# Fitting a minibinder to a charged face of a DUF6883 protein

How does a small protein grip a surface where lysines and arginines mingle with tyrosines, valines and an exposed glutamate? Nonpolar patches invite packing, but any charge buried along the way needs a partner to replace the water it loses. That is the problem posed by this site on a DUF6883 domain-containing protein from Acidobacteriota, approached here with a 64-residue minibinder.

Target sequence: MEDQSRNVHPNALPNYQKAVIPRSKLEDYALNPAAKEGRHKARLFKSILGFEKSDWQKLEKVILDELPYHEAVLSGEGQYGKKYLVSLPVVGLNGNIAIVETVWIIRPETDYPSFVTPRRIRETR

Starting binder: QILTLKEFKDRLEFLLEGVDGEEKMMESILEQVKKQKGKTIKVVLYVKDENGKKREYTFNVKVN

Predicted structure:
């Protein structure tokens, strides 16, 4: 069965090949059930997609692998950079799929996007 | 530039997004700023960025 290649979205996140996700944004926040506000995201990632704190590298890979194929929408800019929103389908460790609205910042002194937060996590269906 | 309260709140939301505890931080900052009603004040914030680097931000806010 021939595998269909995916095309990079014409408005994909600028410089997505250099995108970074700081480990602490996943391990210490979005997947951390002990975080103040991050625990609410951790609960959703676990309940919807099966990601736990120790799975931060798997979540990182899934997000980075999806970046080229989705539109990035400029959501704001200011003295400290430009923010982009990228909504991504994320296949969980349990086989479920959710749309994760990821936030990225490109600071004025840099040329690469850095992950800020998963703003929203919504189960498909 | 001198910001309105609304513009300052928008800048805070941009700055603090993704910081754990951001809701309470923003509430506390805005509460303190609102106590200065009728004044133009200088607000200096230190916020750790996504790499743990402490960044300094200065705003001039007219509190209406």
């Amino acid at each position: 069965m021939e595998d269909q290649s995916r095309n990079v979205h014409p408005n994909a996140l600028p410089n997505y090949q250099k995108a970074v996700i700081p480990r602490s944004k996943l391990e210490d926040y979005a997947l951390n059930p002990a975080a103040k506000e991050g625990r609410h995201k951790a609960r959703l990632f676990k309940s919807i997609l099966g990601f736990e704190k120790s799975d931060w590298q798997k979540l990182e890979k899934v997000i980075l692998d999806e970046l080229p194929y989705h539109e990035a929408v400029l959501s704001g800019e200011g003295q400290y950079g430009k923010k982009y929103l990228v909504s991504l389908p994320v296949v969980g460790l349990n086989g479920n799929i959710a749309i994760v609205e990821t936030v990225w910042i490109i600071r004025p002194e840099t040329d690469y996007p850095s992950f800020v937060t998963p703003r929203r996590i919504r189960e498909t269906r | 530039q001198i910001l309105t309260l609304k513009e300052f709140k928008d800048r805070l939301e941009f700055l603090l997004e993704g910081v754990d505890g951001e809701e309470k931080m923003m509430e506390s900052i805005l509460e303190q700023v609102k106590k200065q009603k009728g004044k133009t004040i200088k607000v200096v914030l230190y916020v750790k960025d996504e790499n743990g680097k402490k960044r300094e931000y200065t705003f001039n806010v007219k509190v209406n």

All structures and effects described here come from computation, not from experiment. Each design is compared with the parent sequence, meaning the best design up to that point.

## The first helix and the loop after it

We begin with D to E at position 20. In this binder loop, D20 rests against the target's Y29, A35 and K36 and hydrogen bonds to the backbone of K36, E37 and G38. Introduced into the parent sequence, the mutation is predicted to impair binding. No reliable bound structure emerges. The charge is unchanged, so the extra methylene probably carries the carboxylate past the backbone groups that cradle it.

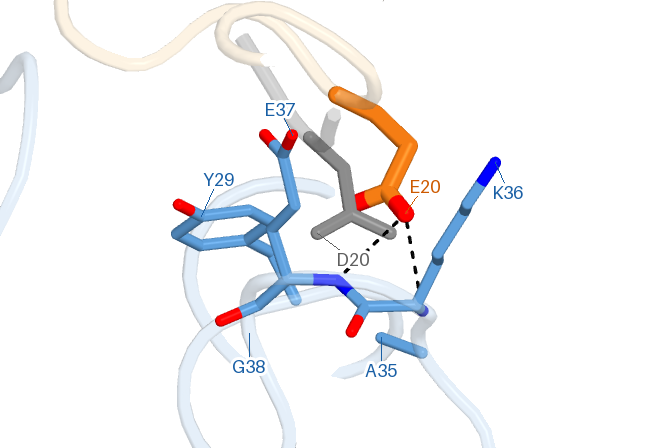
D to E at binder position 20 near target Y29, K36, E37 and G38, with the old side chain gray, the new one orange and target residues blue. The close-ups each come from a single predicted structure, whose polar contacts are dashed; the text counts only contacts that most of the models share.

Next comes F to Y at position 14, in the binder's first helix. F14 lies against target G76, Y80 and K83, and hydrogen bonds to K83 through the backbone. With tyrosine here, the modelled complex seems much more loosely bound. Its arrangement is uncertain, but the added hydroxyl may find neither room nor a partner.

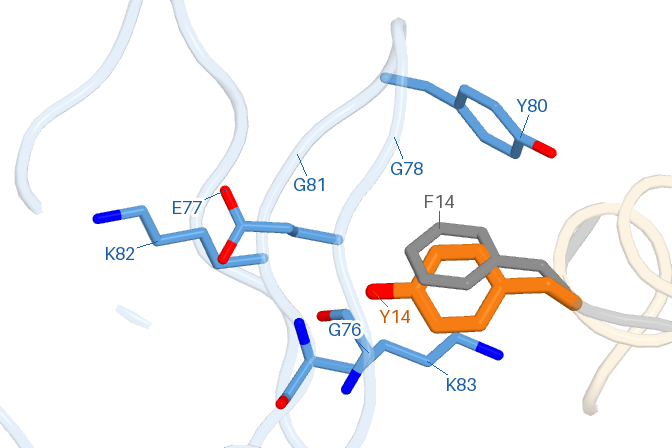
F to Y at position 14, overlaid on the parent's pose, with target G76, Y80, G81 and K83.

## The second helix and its neighbors

One design pairs E to N at position 23 with F to L at position 59. Binder E23, in the second helix, makes a backbone hydrogen bond with target E37 but also presses a like charge against it. F59, on the second strand, only grazes target Q79. Together the mutations appear to improve predicted binding greatly, and this becomes the parent sequence.

N23 keeps the backbone bond and adds another hydrogen bond to E37, while L59 just brushes target Y80. Binder F14 now reaches target I105, E17 reaches V116, and E50 bonds to Y112, although bonds from binder G21 and Y57 disappear. Trading repulsion for a neutral hydrogen bond donor is a plausible explanation, but neither mutation is tested alone.

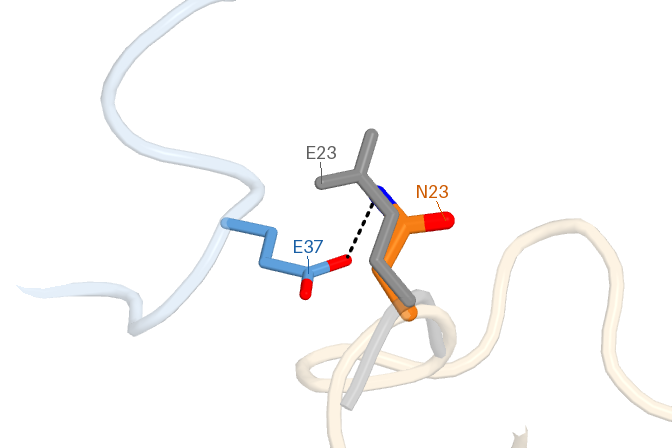
E to N at position 23, beside target E37.

The neighboring mutation is E to G at position 22. Binder E22 also forms a backbone hydrogen bond with target E37 and holds a negative charge near it. The predicted effect on the binder's hold: much looser. The complex cannot be modelled with confidence, and the old contacts do not explain why losing a repulsive charge should cost so much.

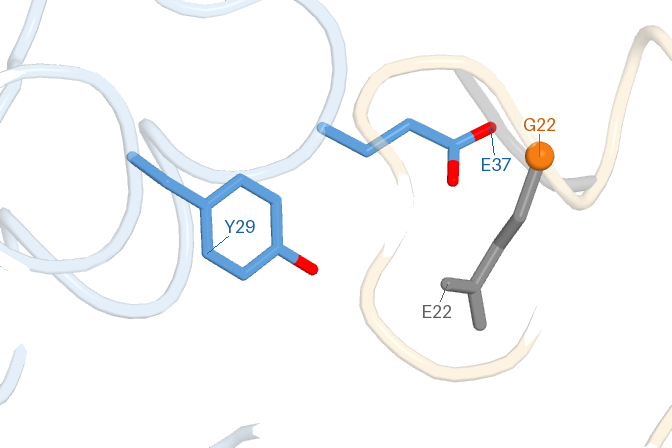
E to G at position 22, overlaid on the parent's pose, with target Y29 and E37.

## The two contact loops

Now take E to D at position 50 with L to F at position 59. From the loop between the binder's strands, E50 packs against target V20, Y112 and S114, forms a salt bridge with R107 and hydrogen bonds to Y112. L59 has only its light contact with Y80. Placed in the parent sequence, the pair sharply reduces computed binding. D50 turns to target P22 and K25, taking K25 as its salt bridge partner, while F59 settles against Y80. Losing the glutamate's network may be responsible, though the two effects are not separated.

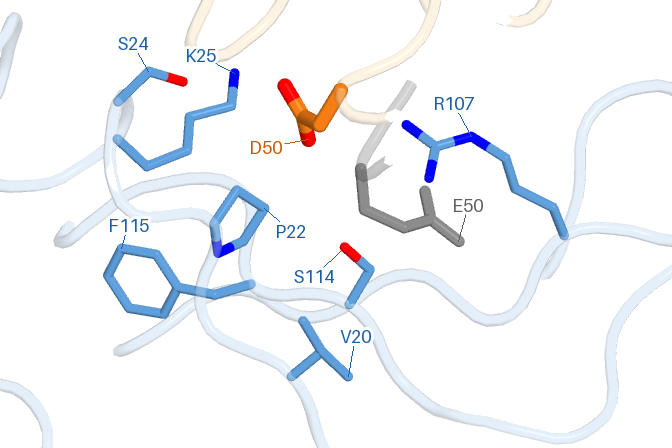
E to D at position 50, with target V20, P22, K25, R107 and S114.

In the binder's first loop, E to T at position 17 comes with G to L at position 21. E17 forms salt bridges with target K83 and R119 and lies across V103, V116 and T117, while G21 skims K36 and E37. With these mutations, the predicted complex seems far more loosely bound. No trustworthy pose results. Threonine cannot replace the salt bridges, and leucine may restrict a turn that glycine allows, so either could contribute.

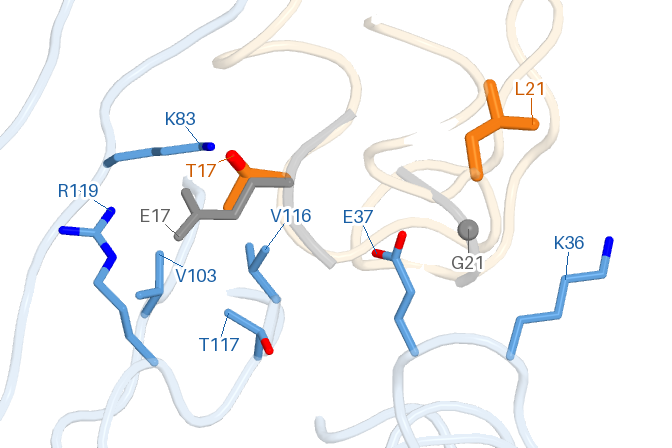
E to T at position 17 and G to L at position 21, overlaid on the parent's pose, with target K36, E37, K83 and R119.

Another design combines E to Y at position 50 with L to F at position 59, replacing the partner of target R107 and Y112 and the leucine near Y80. In the prediction, this appears to impair binding severely. The binder has no dependable placement. A bulky, neutral ring is probably a poor substitute for a carboxylate beside arginine, although F59 may share the blame.

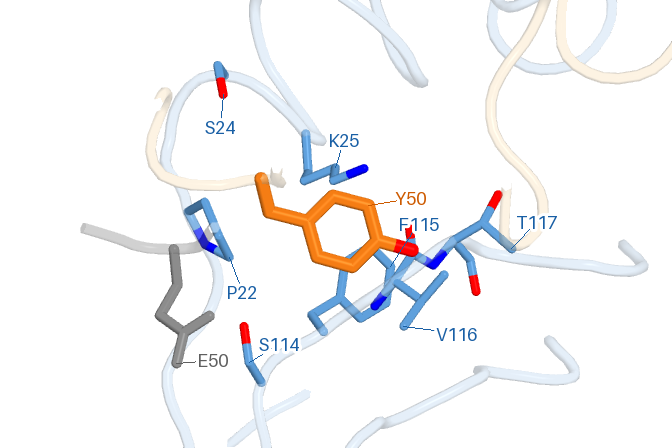
E to Y at position 50, overlaid on the parent's pose, with target P22, K25, S114 and V116.

Consider E to M at position 50 with N to D at position 51. Binder E50 holds target R107 and Y112, and its loop neighbor N51 only grazes Y112. The expected effect on the binder's grip: far weaker. Again the bound structure is unresolved. The pair keeps the loop's net charge, which suggests that the charge's exact location matters.

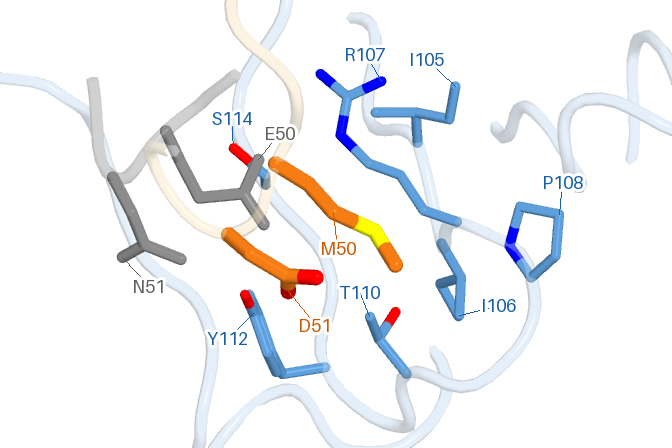
E to M at position 50 and N to D at position 51, overlaid on the parent's pose, with target I105, R107, Y112 and S114.

## The helices and their contacts with Y80 and E37

The first helix receives E to Y at position 13 and F to R at position 14. Binder E13 scarcely meets target K83, whereas F14 nestles among G76, Y80, K83 and I105. Swapped into the parent sequence, these mutations lower predicted binding. The binder adopts a different pose, in which neither new residue keeps a consistent contact. Arginine likely suits a partly nonpolar pocket next to a lysine poorly, though Y13 may also matter.

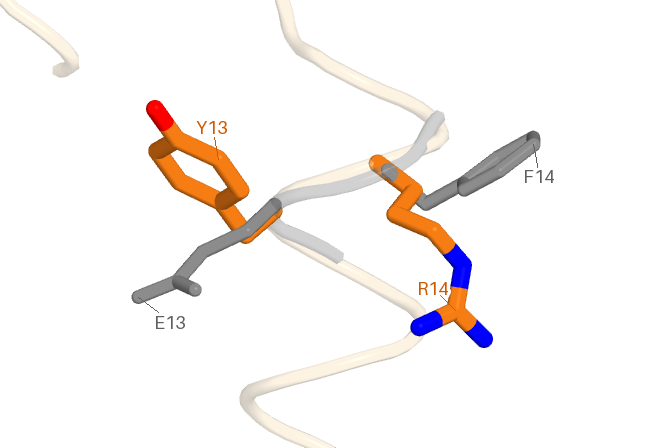
F to R at position 14 and E to Y at position 13, with the parent overlaid on the new pose and no target residue near enough to draw.

The next design joins R to G at position 11 with E to G at position 22. Binder R11, in the first helix, leans on target Y80, and E22 sits near the like charge of E37. With both glycines, the computed complex seems more tightly bound, and it becomes the parent sequence.

G22 retains the backbone bond to E37 without the repulsion, G11 has little contact with Y80, and binder F14 extends its packing to target G81. Since G22 alone fares badly, its effect depends on position 11. Removing the arginine may let the helix seat more closely, but the contacts do not fully explain this dependence.

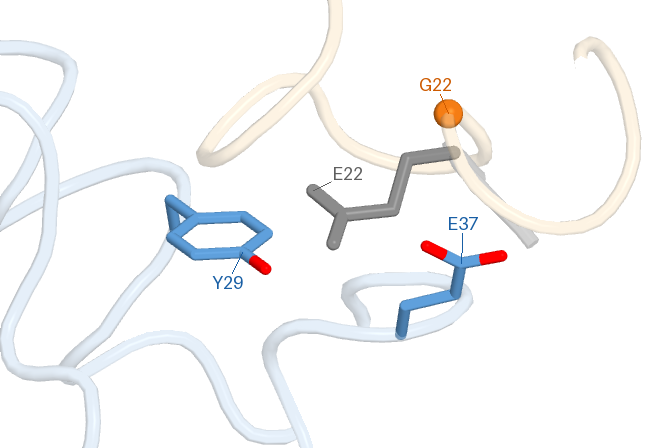
E to G at position 22, with target Y29 and E37.

Then N to R at position 23 accompanies E to Q at position 50. Binder N23 packs and bonds with target E37, and E50 pairs with R107. This combination appears to cut predicted binding steeply. R23 hardly reaches E37 despite its opposite charge, and Q50 only skirts target V20, P22 and Y112. Two polar contact sites loosen at once, which probably accounts for the loss.

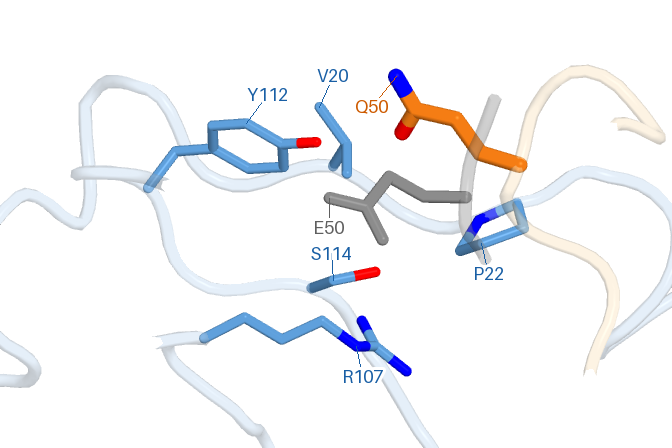
E to Q at position 50, with target V20, P22, R107, Y112 and S114.

## The loops facing K25 and R107

A single mutation follows, V to Y at position 19. In the binder's first loop, V19 makes only glancing contact with target K25, Y29 and E37. The predicted effect on the binder's hold: tighter, so Y19 enters the parent sequence. Its contacts remain light but extend to R107, and binder N51 gains a hydrogen bond to target Y112. Aromatic rings can sit favorably beside lysine and arginine, though such sparse contacts leave the reason uncertain.

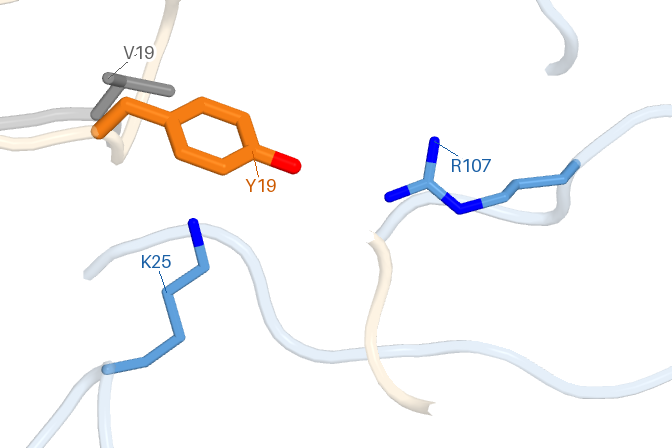
V to Y at position 19, with target K25 and R107.

Now Y to W at position 19 is paired with D to Q at position 49. Binder Y19 lightly touches target K25, Y29, E37 and R107, while D49, on the first strand, packs against R107. In the parent sequence, this pair strongly impairs modelled binding. W19 leans on K25, Q49 largely withdraws from R107, binder E50 shifts, and N51 loses its bond to Y112. The larger ring, the missing charge or both may unsettle the loops.

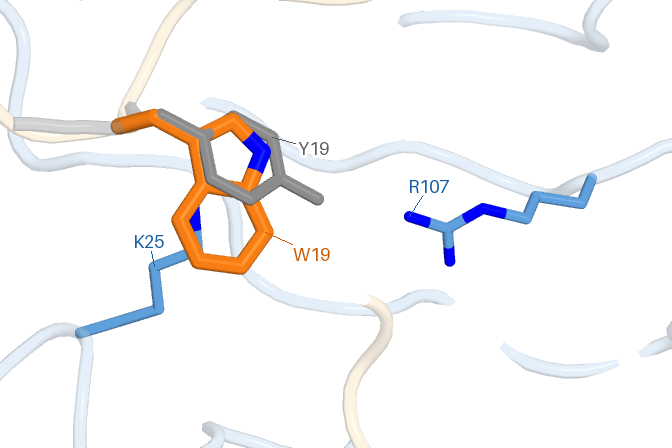
Y to W at position 19, with target K25 and R107.

E to D at position 50 returns, this time alone, altering the binder residue that spans target V20, R107, Y112 and S114. With aspartate, the predicted complex seems much more loosely bound. D50 still pairs with R107 and hydrogen bonds to Y112 and S114, but its packing shifts to target P22 alone. Charge is apparently insufficient without glutamate's reach and packing.

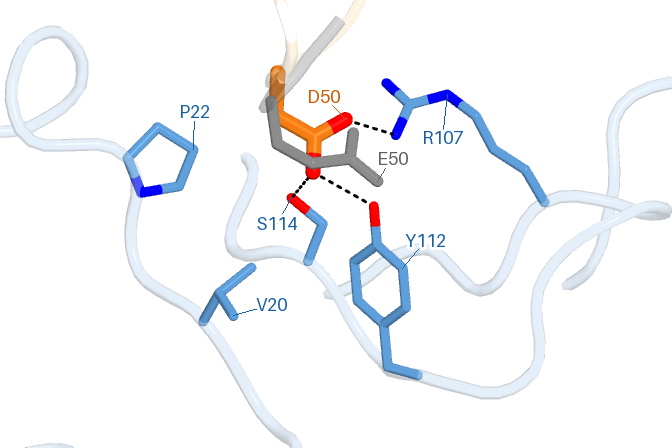
E to D at position 50, with target V20, P22, R107, Y112 and S114.

Another design makes E to L at position 17 and G to L at position 18. Binder E17 bridges target K83 and R119, and G18 makes a backbone hydrogen bond with K25. The leucines appear to impair computed binding heavily. The pose changes, with L17 against target Y29 and T117, and L18 against Y80 and I105 with a backbone bond to R107. The new nonpolar contacts seemingly cannot repay the lost polar ones.

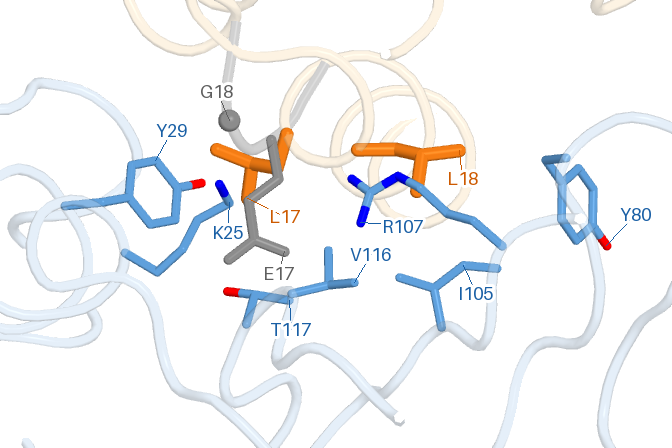
E to L at position 17 and G to L at position 18, with the parent overlaid on the new pose, near target K25, Y29, Y80, I105 and R107.

G to M at position 18 comes with E to H at position 50, changing the binder residues that bond to target K25 and R107, respectively. The expected effect on the binder's hold: far looser. No convincing bound structure forms. Methionine may crowd the first loop, and histidine cannot supply a negative charge.

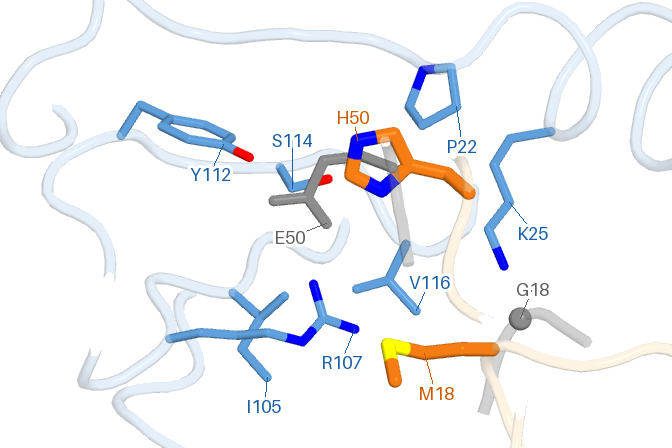
E to H at position 50 and G to M at position 18, with target P22, K25, I105, R107 and Y112.

## The whole interface

The best design carries R to G at position 11, V to Y at position 19, E to G at position 22, E to N at position 23 and F to L at position 59. It is predicted to bind far better than the starting binder, with a confidently modelled interface.

Final binder: QILTLKEFKDGLEFLLEGYDGGNKMMESILEQVKKQKGKTIKVVLYVKDENGKKREYTLNVKVN

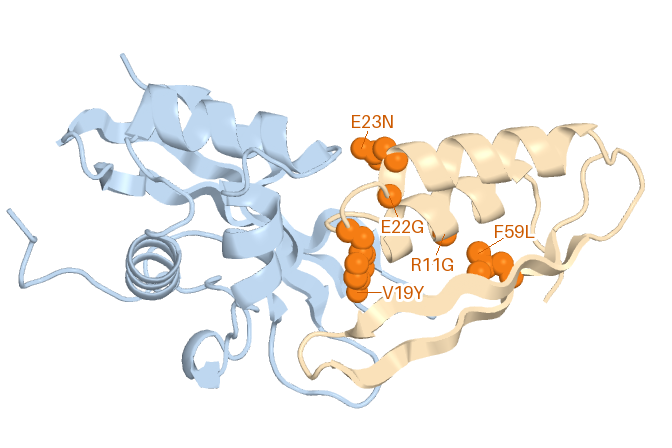
The final complex, with the target pale blue, the binder pale orange and side chains that differ from the start as orange spheres.

The predictions favor three precisely placed acids on the binder: E17 between target K83 and R119, D20 against the backbone from K36 to G38, and E50 beside R107 and Y112. They also favor binder F14 in the pocket by target Y80 and I105, tyrosine at position 19, and neutral residues facing target E37, with G22 helpful only alongside G11. Binder G18 is worth keeping, although its evidence, like that for E17, comes from paired mutations.

The predictions argue against lengthening binder D20, shortening or neutralizing E50, adding a hydroxyl or charge to F14, and replacing the first loop's polar contacts with nonpolar bulk. On this surface, an acid's length and position seem to count as much as its charge.